# A minibinder at the active site of bacterial thioredoxin

A tryptophan sits on the surface of bacterial thioredoxin, just ahead of the cysteine pair with which the protein reduces disulfides. It is the landmark of the site addressed here by a 90-residue minibinder. All structures and outcomes are model predictions, so experiments might show different effects on binding.

Target sequence: MSEEKGSVEPRVLSQENFEETINGSKPVLVDFFATWCGPCQMMLPVLHDIAKDEAENSFVVGALNIDDAPDIAAKYGVMSVPSFLVFKDGKEVARMMGAMPKEMLVEKVKSAIK

Starting binder: ESEEEKLMKKALKFPGAVMDISLHRKMKKIFLELLEENDDEEEVLEKFEKKIKPILKENFGKDEELFDVYFEWQVFYFREKAEKYFKKRR

Backbone model:
């Protein structure tokens, strides 16, 4: 069963499902964000578009609110938001910081998971 | 079109923009202290804006348009928090 166009939003990550998610069969793009962060709010529709795009199903899109999971943010040394971390086989393989266009973010993720 | 949507469109002008977590915590501490010291919503917000403006200028003052976006977003965020706080007190 594919995560086709019916999946309309990024996966909500928490302390409970973070480790399971990054250790899954697909690479994972994780958006570390906060609700007080304007640039982060700009990226939410971008992440929704990526999650919906059939061409972007080569990786999972997740979103983690740093205020809901501060221990995870601390573990990965996230000091500013938005921060986009890319995981492959449970290991961080790339990170990017700051709001950016969809095409740039997708290109960076795909390059990192090759 | 909401005020939030207008702020989001304005922020799109700044690719690579980030918000420092420690800076937000500093502003949150200021906000909470003002809530303890003042019983009036408008007074809290007026004092908050006055206190955070120089802090944000110090961190983003070299780019006035970027400063405006950060300042407006912080004011927007904490205004909503003040509204919820004072509604519970009514």

That tryptophan, the target's W36, is approached by binder helices 2 and 4. Binder helix 1 lies against the target's Q41 and M42. The following loop and the start of helix 2 form backbone hydrogen bonds with the target's A99, V81 and M79. The starting binder serves as the initial running best.

## M19E

M19E is predicted to bind more weakly than the running best and is dropped. In the binder loop, M19 packs against the target's W36 and C37 and pairs its backbone with V81. The glutamate design yields no reliable pose, so its contacts are unknown. A likely explanation is the cost of placing a charge against this nonpolar patch.

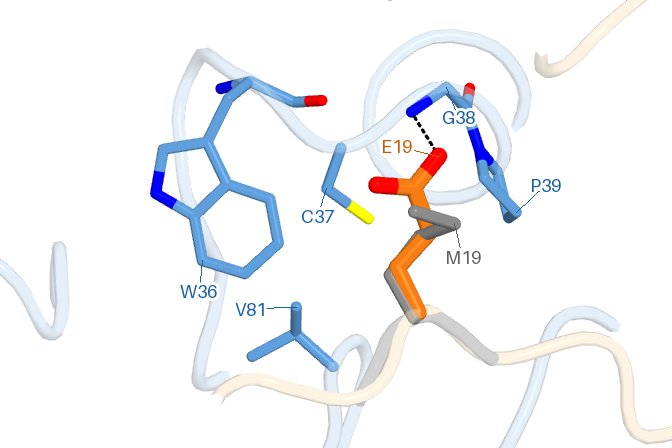
M19E near target W36, C37, P39 and V81, with the old side chain gray, the new one orange and target residues blue. These views use one predicted model apiece and draw its polar contacts as dashes; the text follows the consensus of the predictions, so the two can differ.

## A11M and V18H

The binder with A11M and V18H is a stronger predicted hit and becomes the running best. In helix 1, A11 only grazes the target's M42, whereas methionine reaches G38 and P39. In the loop, V18 lies against the target's S80, V81 and M97, and histidine keeps only S80. Binder M19 also gains target P39. Better coverage of that proline may help, but neither replacement is tested alone.

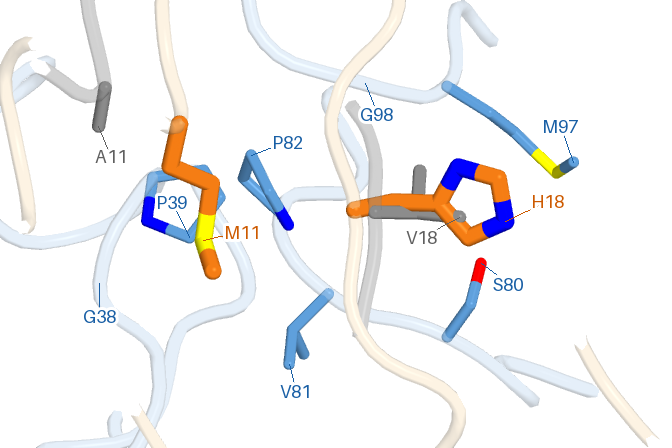
A11M and V18H with target G38, P39, S80, V81 and M97.

## L12V

Next to the running best, the L12V design is predicted to bind equally well and is not kept. Valine, like leucine, packs from helix 1 against the target's M42. Binder M19 loses target P39 and binder I21 loses target V81, at no evident cost.

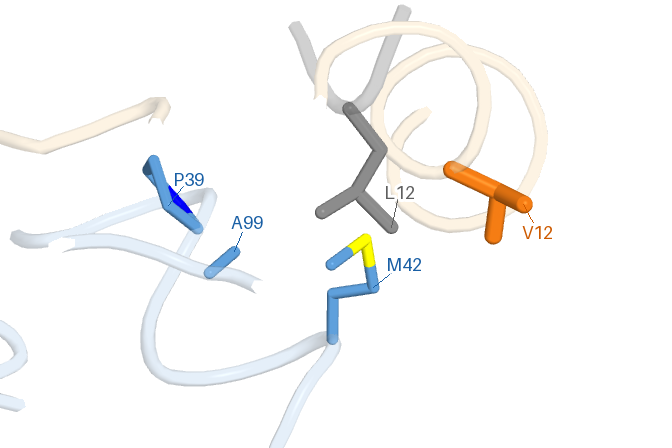
L12V beside target P39, M42 and A99.

## L12V, D20S, I21L and H24F

Together, L12V, D20S, I21L and H24F bring no change in predicted engagement, and the running best stands. Binder position 12 keeps target M42, and loop position 20 stays at the fringe. In helix 2, leucine retains the backbone bond to target M79 and all of isoleucine's packing except V78, while phenylalanine takes over histidine's contact with target W36. Gains by binder W73 and Q74 accompany losses by H18 and M19, perhaps balancing them.

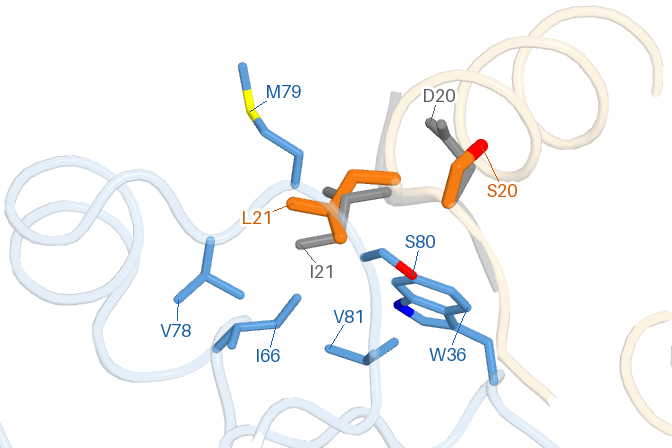
I21L and D20S with target W36, I66, V78, M79 and S80.

## L12Y and D20P

All told, the design with L12Y and D20P is expected to bind no differently and is set aside. Tyrosine meets the target's M42 as leucine does, and proline remains as peripheral as aspartate. Binder H18 and M19 gain hydrogen bonds to target S80, but packing on target G38, C37 and P39 thins. The new polar contacts bring no net advantage.

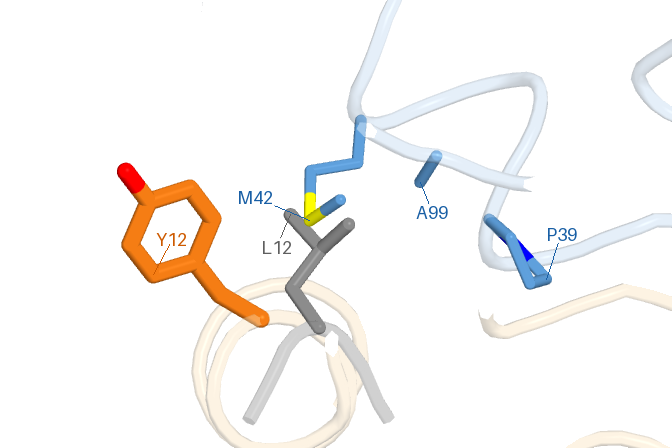
L12Y beside target P39, M42 and A99.

## L12M

L12M and the running best are equivalent in predicted binding, so leucine stays. Methionine preserves the contact with target M42, with the same losses elsewhere as L12V alone. This position appears indifferent to the shape of its side chain.

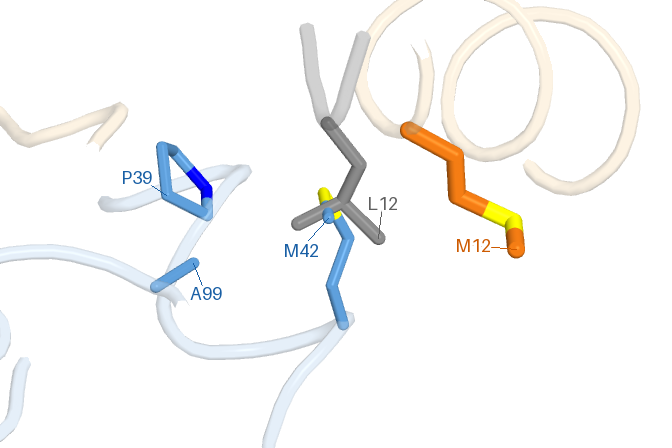
L12M beside target P39, M42 and A99.

## A17I

The binder with A17I is a stronger computed hit, and the replacement is carried forward. Both alanine and isoleucine pack from the loop against the target's P39 and form a backbone bond with A99. Since the partners are unchanged, the gain may come from burying more of the proline ring, or from a β-branched side chain steadying an extended backbone.

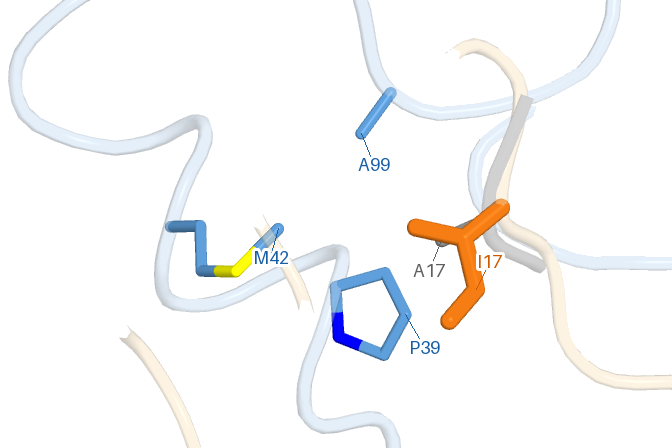
A17I with target P39, M42 and A99.

## G16V and H24L

Next to the running best, the design with G16V and H24L is predicted to bind far worse and is dropped. Binder G16 forms a backbone bond with target A99, which valine loses. Glycine allows close approaches and backbone angles that valine may be unable to match. Leucine at 24 trades target W36 for C37, and binder helix 1 loses its contacts with target Q41 and M42 through M8 and L12. New contacts, including a salt bridge from binder R25 to target D67, do not compensate. Either replacement could be responsible.

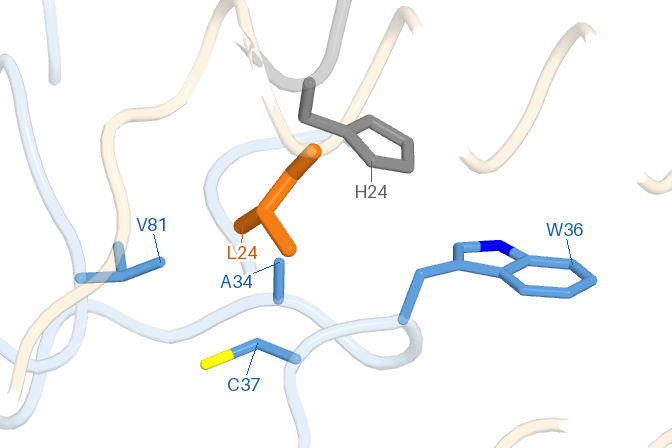
H24L with target A34, W36, C37 and V81.

## D20G and W73F

D20G with W73F gives a large loss in predicted engagement and is discarded. From binder helix 4, W73 hydrogen-bonds to the backbone of target W36 and packs on G38. Phenylalanine keeps the packing but has no hydrogen-bond donor in its ring. Position 20 remains peripheral, although glycine could loosen the loop, and neighbouring I21 loses target V81. The missing bond is a plausible cause, but an unisolated one.

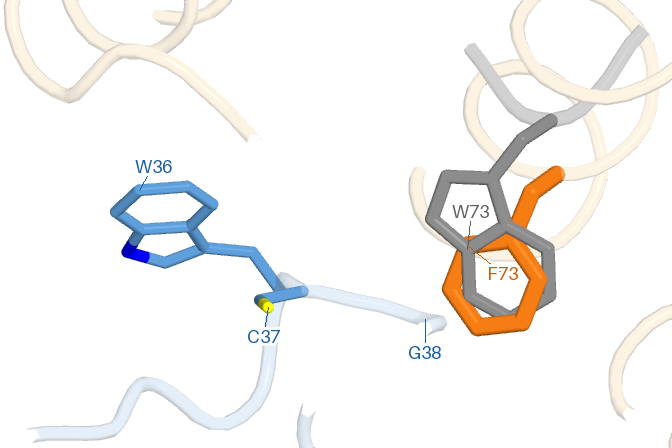
W73F with target W36, C37 and G38.

## L12V with I17 present

All told, L12V on this newer background is predicted to bind no differently, and the running best stands. Valine now only brushes the target's M42, while binder W73 gains target C37. Close packing from position 12 seems dispensable.

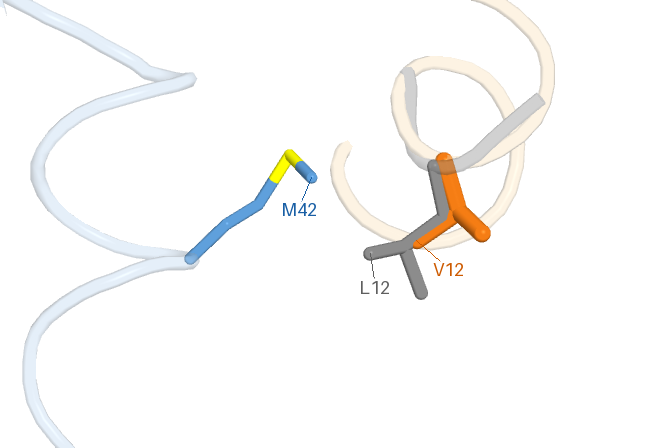
L12V beside target M42.

## M8V, L12I, I17M and Y77Q

The design with M8V, L12I, I17M and Y77Q is computed to be weaker than the running best and is not retained. In helix 1, the shorter valine at 8 keeps target M42 but loses Q41. Positions 12 and 17 keep their partners. In helix 4, glutamine largely gives up tyrosine's packing on target W36. Losing that aromatic contact may matter, although the effects cannot be separated.

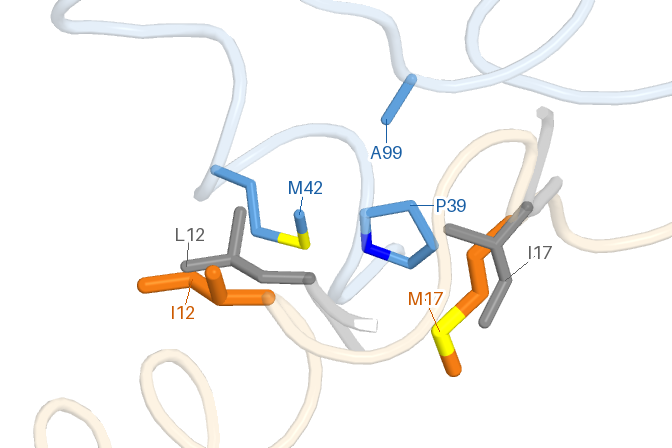
I17M and L12I with target P39, M42 and A99.

## W73R

The binder with W73R is a comparable predicted hit, and tryptophan stays. Arginine moves the hydrogen bond from the backbone of target W36 to that of T35, and packs along W36, G38 and Q41. Helix 1 rearranges its contacts, with binder L7 replacing M8 and L12 on target M42. Arginine and tryptophan can both donate a hydrogen bond, unlike phenylalanine, which suggests that a donor matters more here than a ring.

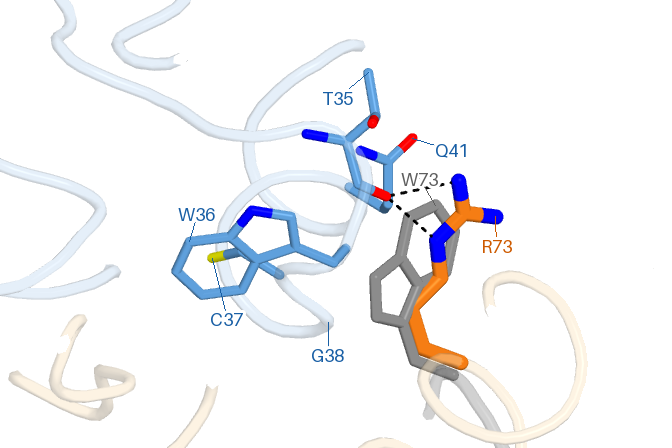
W73R with target T35, W36, G38 and Q41, the old binder laid onto the new pose.

## P15Q and I17P

Next to the running best, the design with P15Q and I17P is predicted to bind much worse and is dropped. Binder P15 grazes the target's A99, and glutamine makes no lasting contact. Proline at 17 keeps target P39 and the backbone bond to A99, and also packs on A99. Helix 1, however, loses contacts with target P39, Q41 and M42. Moving a proline within the loop may alter how that helix is presented.

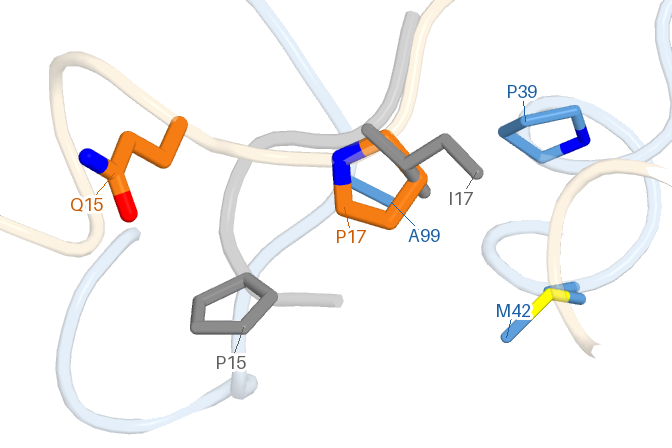
P15Q and I17P with target P39, M42 and A99.

## M8L

M8L improves predicted engagement and joins the running best. Methionine packs on the target's Q41 and M42, whereas leucine packs on G38 and M42. Its branched side chain may fit closely over the glycine, and it has less flexibility to lose on binding.

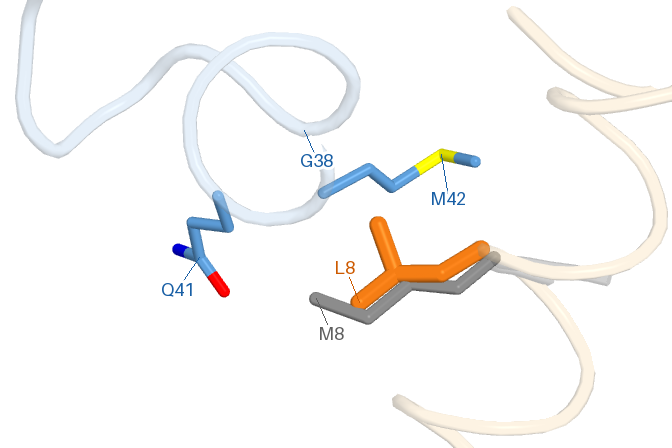
M8L with target G38, Q41 and M42.

## G16K, I17Y, I21Y and Y77M

All told, the design with G16K, I17Y, I21Y and Y77M is expected to bind far more weakly and is discarded. No dependable pose emerges. Beforehand, binder G16 and I17 pair with target A99, I21 nestles among target W36, I66 and V78 to S80, and Y77 rests on W36. Larger side chains at 16, 17 and 21 could obstruct the backbone pairing, but no single cause can be assigned.

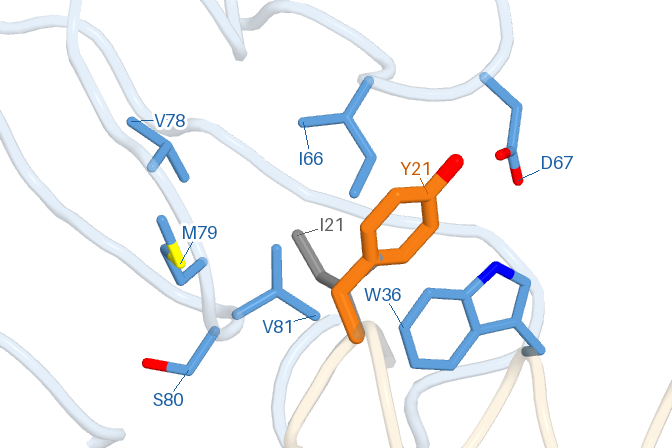
I21Y with target W36, I66, V78, M79 and S80.

## L12A, I21V, E49A and Y77W

The design with L12A, I21V, E49A and Y77W is predicted to be stronger than the running best and replaces it. Alanine at 12 nearly withdraws from target M42, which binder I17 now reaches, and binder L8 gains target Q41. Valine at 21 loses target V78 but keeps its other packing and the backbone bond to M79. Position 49, in helix 3, has no stable target contact either way. Tryptophan at 77 offers target W36 a broader ring than tyrosine, a possible benefit that is not tested alone.

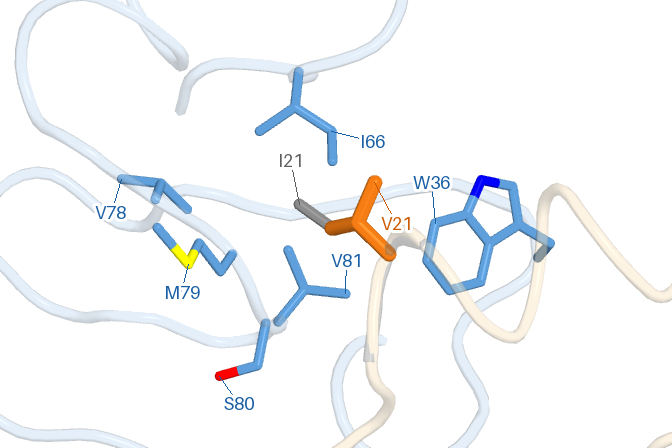
I21V with target W36, I66, V78, M79 and S80.

## The resulting binder

The best design overall carries M8L, A11M, L12A, A17I, V18H, I21V, E49A and Y77W. Its interface is modelled with confidence, and its predicted binding is far better than that of the start.

Final binder: ESEEEKLLKKMAKFPGIHMDVSLHRKMKKIFLELLEENDDEEEVLEKFAKKIKPILKENFGKDEELFDVYFEWQVFWFREKAEKYFKKRR

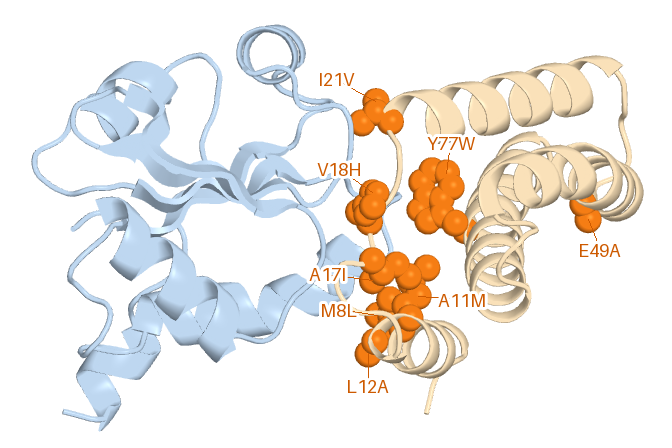
The final complex, with the target pale blue, the binder pale orange and side chains that differ from the start as orange spheres.

## What this target wants from a binder

The predictions favor backbone pairing surrounded by nonpolar packing. Binder positions 16 and 17 pair with target A99, 19 with V81, and 21 with M79. The favored side chains are glycine at 16, isoleucine at 17, methionine at 19 and a modest aliphatic residue at 21. Leucine at 8 and methionine at 11 cover the target helix from G38 to M42. Around target W36, the better designs have rings at binder positions 24 and 77 and a hydrogen-bond donor at 73. Position 12 tolerates varied sizes.

The clearest thing to avoid is glutamate at 19, the only predicted loss traced to a single replacement. Combined replacements also argue, less firmly, against a side chain at 16, shifting the loop's proline, glycine at 20, tyrosine at 21, and removing the donor at 73 or the rings at 24 and 77.